# Side-chain substitutions in a nanobody directed at a Flexistipes polymerase beta domain

The site on this Flexistipes DNA polymerase beta domain protein region mixes exposed hydrophobic side chains with carboxylates, spread over helices, strands and loops. A binder has to cover the nonpolar surface without leaving the neighboring charges short of water or partners. All structures and binding outcomes described here come from computation, and none has been measured.

Target sequence: MPAAKNELTKEQILQYLREHKKELYEKYGVRKIGLFGSYARGNKSENSDIDLLLELEKPLGFAFVDLCDYLEKILNHNVDVLTPPMLQHNPELWEDVQEDIVNV

Starting nanobody (VHH), 115 residues: QVQLQESGGGLVQAGGSLRLSCAASGSVLKIGLKTWYRQAPGKQREWVATMLSRHMISYASSVEGRFTLSRDNAKNTVYLQMNSLKPEDTAVYYCNLLLYTDEYWGQGTQVTVSS

Predicted starting complex, target first:
Amino acid sequence: MPAAKNELTKEQILQYLREHKKELYEKYGVRKIGLFGSYARGNKSENSDIDLLLELEKPLGFAFVDLCDYLEKILNHNVDVLTPPMLQHNPELWEDVQEDIVNV
Amino acid sequence: QVQLQESGGGLVQAGGSLRLSCAASGSVLKIGLKTWYRQAPGKQREWVATMLSRHMISYASSVEGRFTLSRDNAKNTVYLQMNSLKPEDTAVYYCNLLLYTDEYWGQGTQVTVSS
């Protein structure tokens, strides 16, 4: 069997995010995007979520639903989104994220 | 705006199990900080567990190994599976969501563990 066409690598994730970076900023105020977790390390399972750290210009309220749906659409995978305020309340986890992070 | 509704509380014997649910009014549980707190009568509210992502979950030492957080994206619900319950776990359990700087609370669900 040939490799599945939707198998997603770290490099492909970064490429897709870079290609949409302008729209993410213009539509949702996403200033910075980081990839962390299993995909950033290259050790994903089939059920792994793509872990993203997003810096936003302002709170989005329900627009977070639209942003999350958009990200899942362009990546064709489930995503988990974190923001710096969440990590500032959890400094041990901030250090863990920083060790893995790959900037987009 | 976002509304949170807890459910699944009740009366259980020590050593038993309960699963609490926190349902959100939108697909916001993939983003933000999902936290359970509890408050026993006459005590301060106590942190129980926090989910930052499906793979980054932190537990209070008093519940670690007994409680498990999980998420069902299709139902927009976070679950707190509580096993090996003790009378000291008796409390009202509250679900909390932090979306960037906005904070949302549920109304709470009572858990009572009898000896």
């Amino acid at each position: 069997m040939p490799a599945a066409k939707n198998e997603l690598t770290k490099e492909q994730i970064l490429q897709y995010l870079r290609e949409h970076k302008k729209e993410l900023y213009e539509k949702y105020g996403v200033r910075k995007i980081g990839l962390f977790g299993s995909y950033a390390r290259g050790n994903k399972s089939e059920n792994s979520d793509i872990d993203l750290l997003l810096e936003l210009e302002k709170p989005l309220g329900f627009a977070f639903v639209d942003l999350c749906d958009y990200l899942e659409k362009i990546l064709n995978h489930n995503v988990d989104v974190l923001t710096p305020p969440m990590l500032q309340h959890n400094p041990e986890l901030w250090e863990d994220v920083q060790e893995d992070i790959v900037n987009v | 705006q976002v509304q949170l509704q807890e459910s699944g509380g009740g009366l259980v014997q020590a050593g038993g199990s309960l699963r609490l649910s926190c349902a959100a009014s939108g697909s916001v549980l993939k983003i933000g900080l999902k936290t359970w707190y509890r408050q026993a009568p006459g005590k301060q509210r106590e942190w129980v567990a926090t989910m930052l992502s499906r793979h980054m979950i932190s537990y209070a030492s008093s519940v670690e190994g007994r409680f498990t957080l999980s998420r069902d994206n299709a139902k927009n619900t976070v679950y707190l599976q509580m096993n090996s319950l003790k009378p000291e776990d008796t409390a009202v359990y509250y679900c909390n969501l932090l979306l960037y700087t906005d904070e949302y609370w549920g109304q709470g669900t009572q858990v009572t563990v009898s000896s």

Residues are numbered sequentially along each chain, not by an antibody scheme. Substitutions are always in the binder, and each candidate is compared with the parent, the best design up to that point.

## 1. D102L

Binder residue D102, in CDR3, has no persistent contact with the target. If the binder is edited by D102L, it is predicted to bind about as strongly, and the parent is retained. The leucine only grazes target G61, probably burying too little surface to matter.

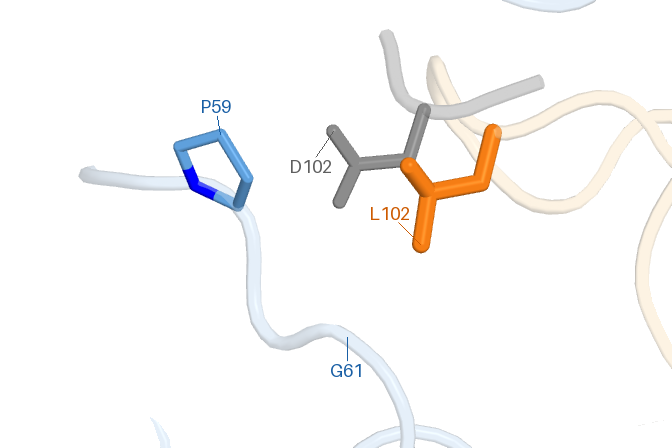
D102L near target P59 and G61, with the old side chain in gray, the new one in orange and target residues in blue. Dashes in these pictures mark polar contacts in a single prediction; the discussion ignores those that don't recur across predictions.

## 2. Y100I

Y100, in CDR3, lies against target P59, T83 and P85 and hydrogen-bonds to the backbone of L56. Applied to the parent, Y100I is predicted to disfavor binding and is discarded. The model cannot place this candidate reliably, so its contacts offer no explanation. A β-branched side chain may sit poorly in this loop.

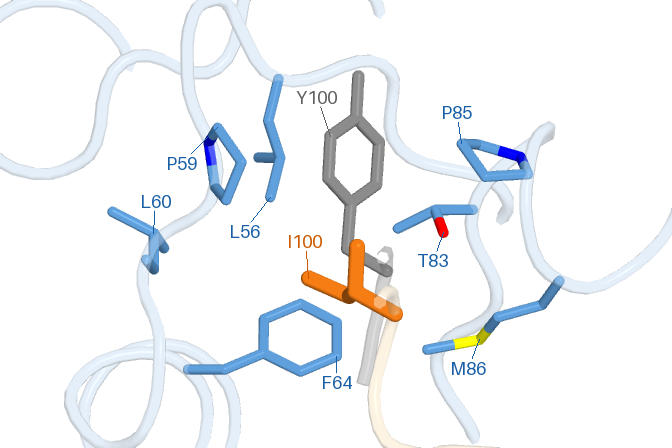
Y100I with target L56, P59, F64, T83 and P85.

## 3. S58R

S58, in CDR2, makes no lasting target contact. Once S58R is introduced, the nanobody becomes a much tighter binder in the model, and this candidate becomes the parent. The arginine forms salt bridges with target E92 and D96 and rests against L93, while binder R54 gains a hydrogen bond to the backbone of target N47. The likely advantage is a long, cationic side chain that reaches an acidic helix face that serine cannot.

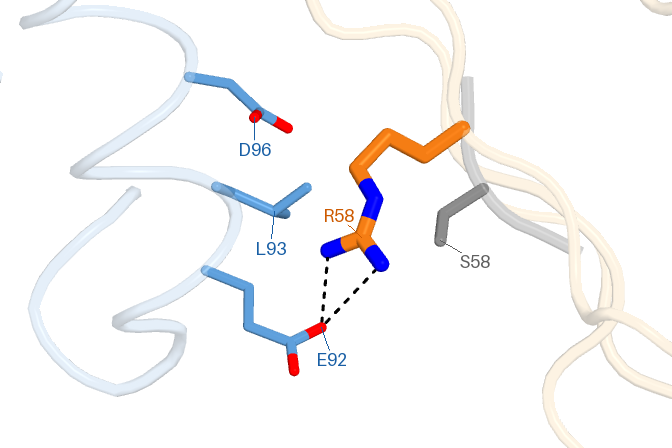
S58R with target E92, L93 and D96.

## 4. L33W + L98I

L33, in CDR1, contacts target M86 and L87, and L98, in CDR3, also contacts M86. With both substitutions, the binder is expected to bind far less strongly, and neither is kept. W33 extends to target N90 and L93, I98 adds H89, and binder V2 meets target F62. Broader contact need not mean better fit: crowding around M86 is plausible, although the two effects cannot be separated.

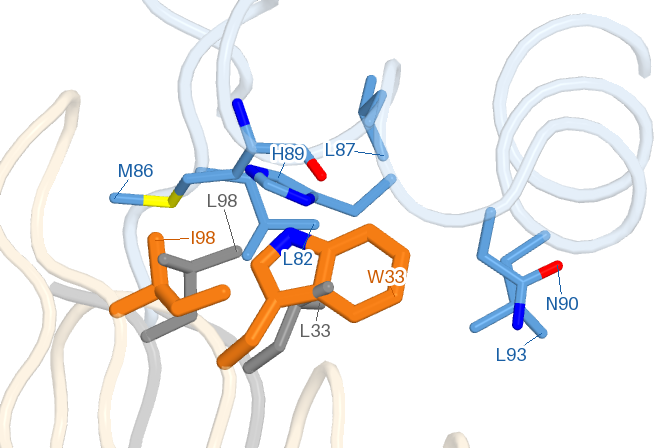
L33W + L98I with target M86, L87, H89, N90 and L93.

## 5. Y100S

In the current parent, Y100 contacts target P59, F64, T83 and P85. Y100S is computed to be roughly binding-neutral, so the parent stands. Serine just brushes target P59, F64, T83 and M86, and binder R58 loses its salt bridge with E92. The contacts do not explain this tolerance, but the aromatic ring appears dispensable in this parent.

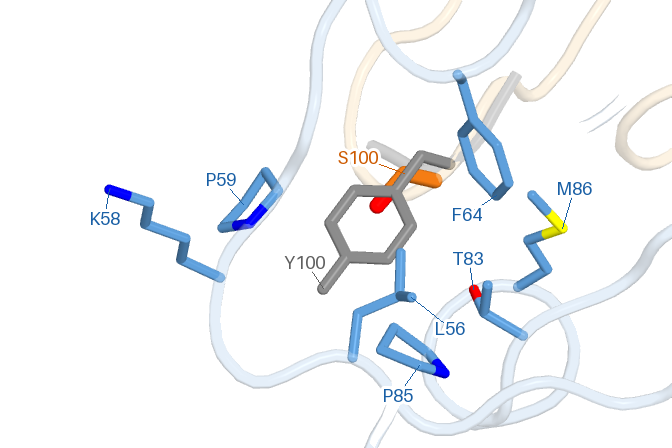
Y100S with target P59, F64, T83, P85 and M86.

## 6. L52E

L52, in CDR2, sits against target L82 and L93. Once L52E is introduced, the nanobody becomes a far weaker predicted binder, and the substitution is dropped. No dependable binding mode emerges. A carboxylate would probably be costly to desolvate between leucines, and nearby target D51 and D80 could repel it.

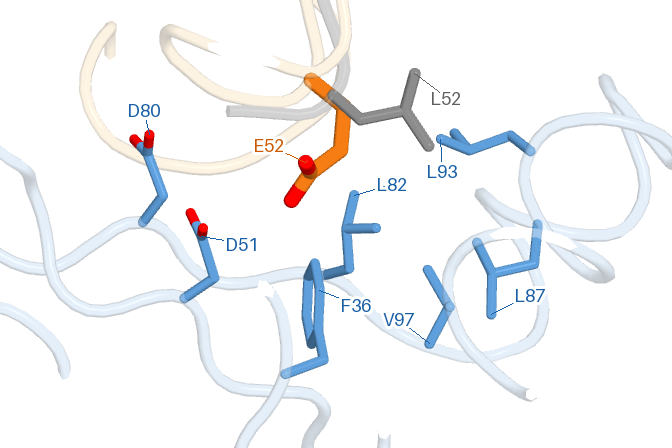
L52E with target D51, D80, L82 and L93.

## 7. L33N + S53Y

L33 contacts target M86 and L87, while S53, in CDR2, hydrogen-bonds to target D51 and touches D80. If the binder is edited by L33N + S53Y, it is predicted to bind much less strongly, and the pair is discarded.

The binder shifts on the target. N33 hydrogen-bonds to the backbone of M86, and Y53 lies against D80 and L82. Binder V2 and V28 reach target F62, and R54 pairs with D80, but binder K30 loses its packing against target C68 and E72 and its backbone hydrogen bond with V81. Either added polarity at 33 or added bulk at 53 could be responsible.

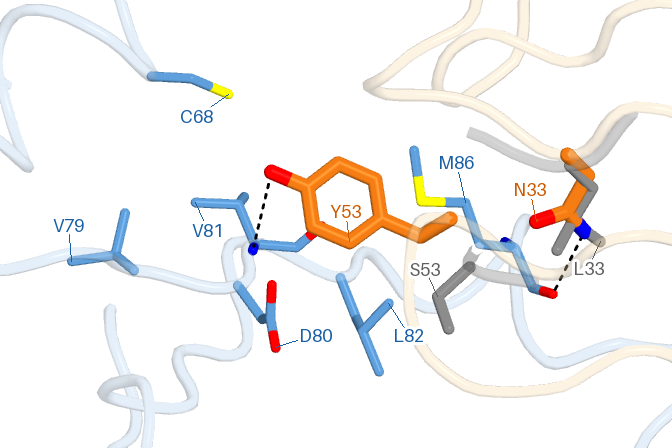
L33N + S53Y with target D80, V81, L82 and M86, the old binder superposed on the new pose.

## 8. L33I

This substitution swaps L33, next to target M86 and L87, for its isomer. Applied to the parent, L33I disfavors binding in the calculation and is not retained. Isoleucine touches the same residues, and binder I31 gains contact with target V81, so the contacts do not account for the loss. Side-chain shape presumably matters here as well as hydrophobicity.

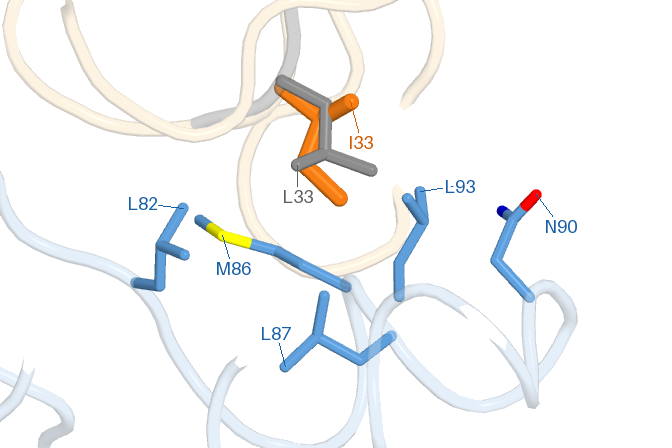
L33I with target L82, M86, L87, N90 and L93.

## 9. R54I

R54, in CDR2, forms a salt bridge with target D49 and hydrogen-bonds to the backbone of N47, while its own backbone bonds to D80. Once R54I is introduced, the modelled binder is weaker, and arginine stays. Isoleucine keeps the backbone bond but offers D49 only a nonpolar surface, and binder R58 loses its salt bridge with E92. Lost charge pairing is the likely cost.

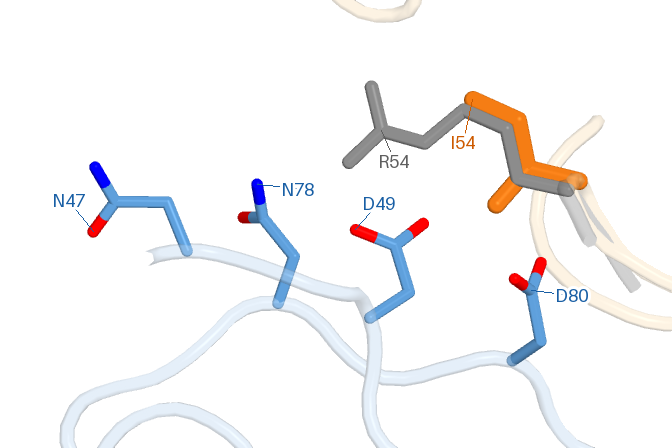
R54I with target N47, D49 and D80.

## 10. L33F

Here an aromatic ring replaces the leucine facing target M86 and L87. If the binder carries L33F, it is expected to bind far less strongly, and the parent is kept. The candidate has no trustworthy docked structure. Together with L33I, this suggests a space that suits leucine and accommodates other hydrophobic shapes poorly.

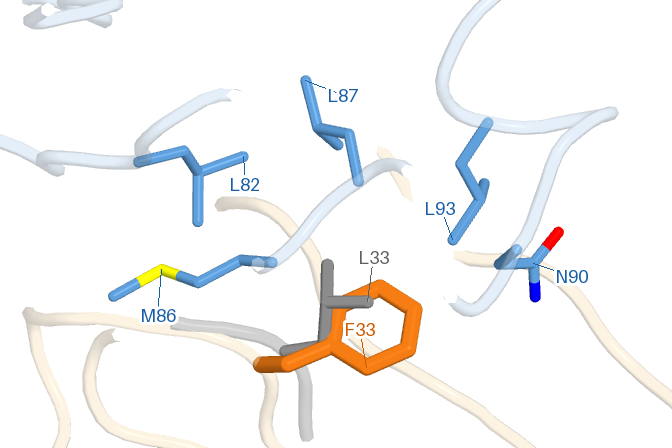
L33F with target L82, M86, L87, N90 and L93.

## 11. M56R

M56, in CDR2, contacts target F36 and V97. Applied to the parent, M56R is predicted to disfavor binding and is set aside. The arginine forms salt bridges with target D96 and D100 and a hydrogen bond to the D96 backbone, and binder V2 meets target F62. However, the arginine gives up methionine's hydrophobic contacts and approaches the positively charged target R41. These costs apparently outweigh the new ion pairs.

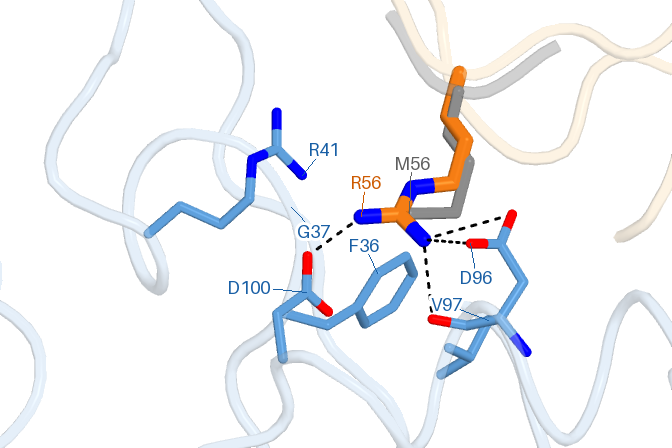
M56R with target F36, R41, D96, V97 and D100.

## 12. Y100K

Y100 still rests against target P59, F64, T83 and P85. Once Y100K is introduced, the computed binder is weaker, and the parent is unchanged. Lysine only skims this patch, including target K58, while binder K30 loses contact with target C68 and binder L33 with M86. Since serine is tolerated, the penalty more likely reflects positive charge near K58 and nonpolar surface than removal of the ring.

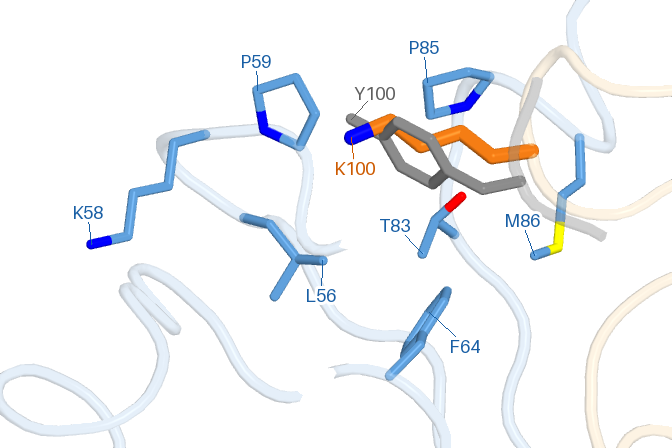
Y100K with target L56, K58, P59, F64, T83 and P85.

## 13. I31F + D102L

I31, in CDR1, contacts target F64 and C68, while D102, in CDR3, has no stable partner. If the binder is edited by I31F + D102L, it is predicted to bind more strongly, and this candidate becomes the parent.

F31 lies along the target helix at V65, C68 and E72, and L102 covers G61 and F62. Binder V28 gains target V65, and Y100 hydrogen-bonds to the backbone of target K58. In exchange, binder K30 and G32 lose their backbone hydrogen bonds with target V81, and K30 leaves C68. Greater nonpolar coverage probably compensates. D102L alone is about neutral, but in an earlier parent, so neither substitution can be credited separately.

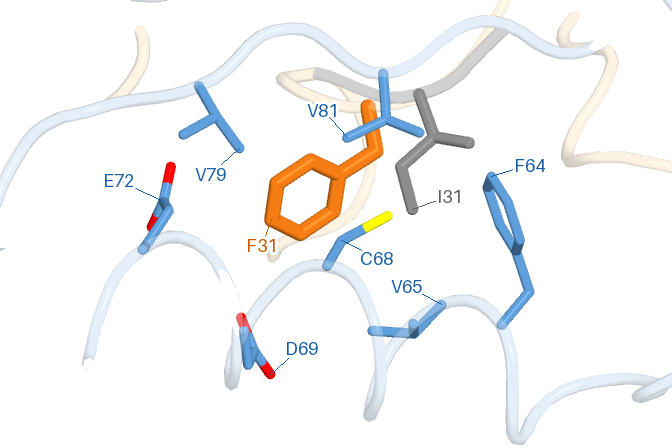
The I31F substitution with target F64, V65, C68, D69 and E72.

## 14. Y100R

Y100 now contacts target L56, P59, L60, F64, T83 and P85 and hydrogen-bonds to the K58 backbone. Applied to this parent, Y100R strongly disfavors predicted binding and is discarded. Arginine preserves the hydrogen bond but loses P59, L60 and P85, while binder M56 gains target V97. As with lysine, a cation seems ill suited to this largely nonpolar patch.

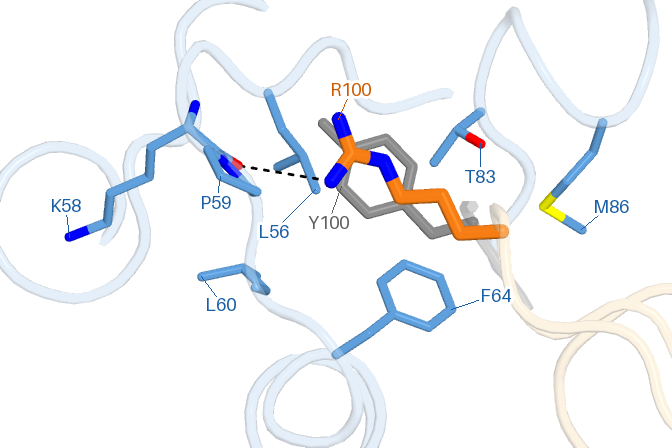
Y100R with target L56, K58, P59, L60, F64 and T83.

## 15. L99S

L99, in CDR3, rests against target F64 and V65. Once L99S is introduced, the nanobody is expected to be a much weaker binder, and leucine is retained. Serine scarcely reaches F64, and binder L102 loses contact with target G61. The leucine probably both covers the helix and steadies the neighboring part of CDR3.

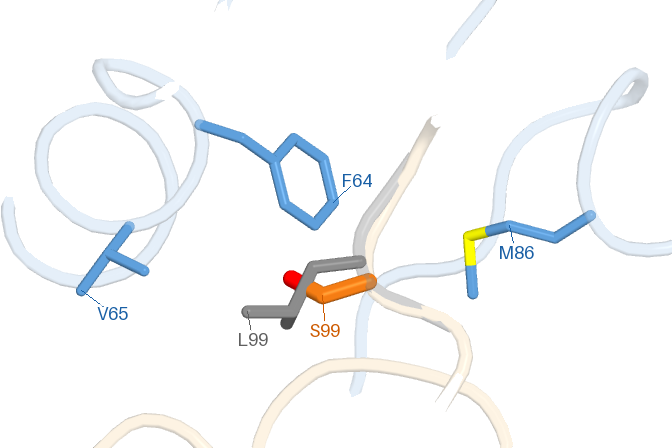
L99S with target F64, V65 and M86.

## 16. R58Y

R58 contacts target L93 and forms a salt bridge with D96. If the binder is edited by R58Y, it binds less strongly in the model, so the parent stands. Tyrosine touches both residues but offers D96 only a neutral hydrogen bond. Binder V28 also loses target V65, and the R54 backbone loses its bond to D80. Charge, and not just reach, appears to matter at 58.

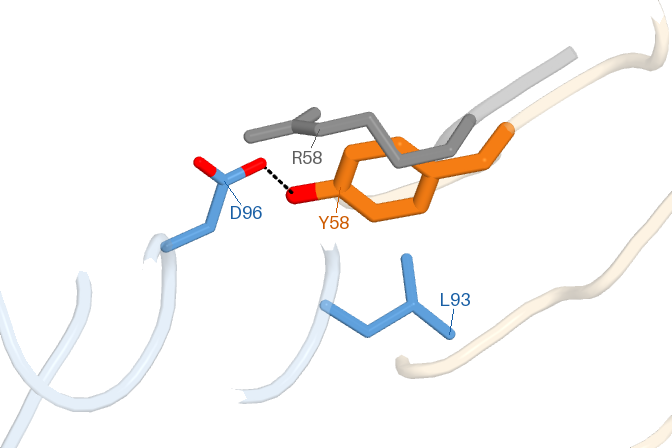
R58Y with target L93 and D96.

## 17. S53K

S53 sits against target D80. Applied to the parent, S53K is computed to disfavor binding and is dropped. Lysine forms a salt bridge with target D51 and contacts F36 and D80, but binder M56 loses F36 and the R54 backbone loses its bond to D80. The long side chain may compete with M56 for space.

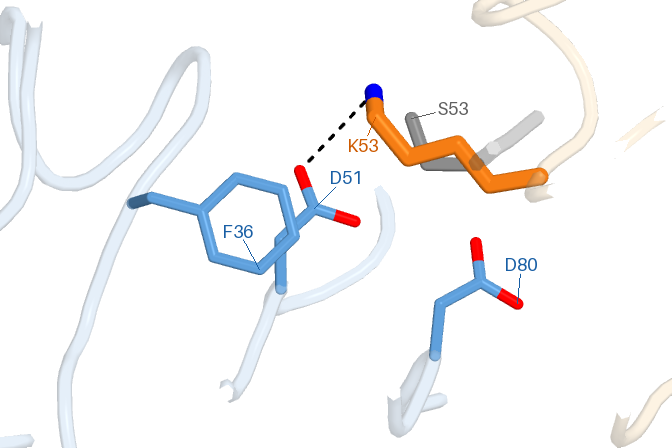
S53K with target F36, D51 and D80.

## 18. S53G

This substitution removes the serine side chain that touches target D80. Once S53G is introduced, the nanobody becomes a tighter predicted binder, and the change is carried forward. Glycine makes only marginal contact with D80. Binder L33 gains target N90 and L93, and binder T35 hydrogen-bonds to N90, although the V28–V65, L52–L93 and R54–D80 binder–target contacts are lost. Less bulk and more backbone freedom probably let the loops settle differently, consistent with the poorer candidates carrying lysine or tyrosine here.

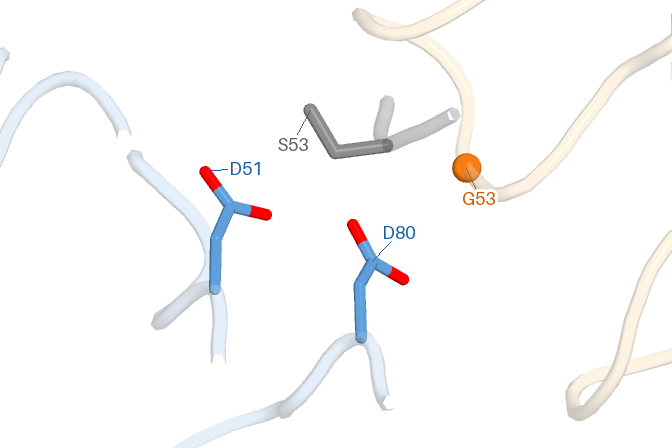
S53G with target D51 and D80.

## Final design and preferences of the site

The best design carries I31F + S53G + S58R + D102L. Its interface is modelled with confidence, and it is predicted to bind far more strongly than the starting nanobody.

Final sequence: QVQLQESGGGLVQAGGSLRLSCAASGSVLKFGLKTWYRQAPGKQREWVATMLGRHMIRYASSVEGRFTLSRDNAKNTVYLQMNSLKPEDTAVYYCNLLLYTLEYWGQGTQVTVSS

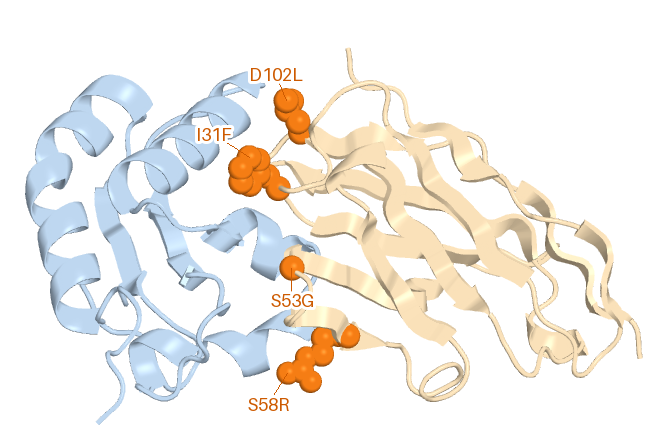
The final complex, with the target in pale blue, the binder in pale orange and side chains that differ from the start as orange spheres.

The predictions favor a hydrophobic center built from leucines: binder L33 against target L82, M86, N90 and L93, L52 beside L82, and L99 over F64 and V65. Methionine suits binder position 56, next to target F36. F31 along the V65–E72 helix face and L102 near G61 are favored as a pair. Tyrosine at 100 covers the patch around target P59 and F64, although serine is tolerated in an earlier parent.

Positive charge is favored at particular acidic edges. Arginine at 58, facing target E92 and D96, gives the largest predicted gain, and arginine is preferred to isoleucine at 54, near D49. Binder K30 pairs with target E72 in the final model, but is not itself varied. Position 53 does best with glycine.

The predictions argue against reshaping L33, placing glutamate at 52, shrinking L99 to serine, and putting isoleucine or a cation at 100. They also disfavor cations at 53 and 56, where a new salt bridge comes at the expense of existing hydrophobic contact.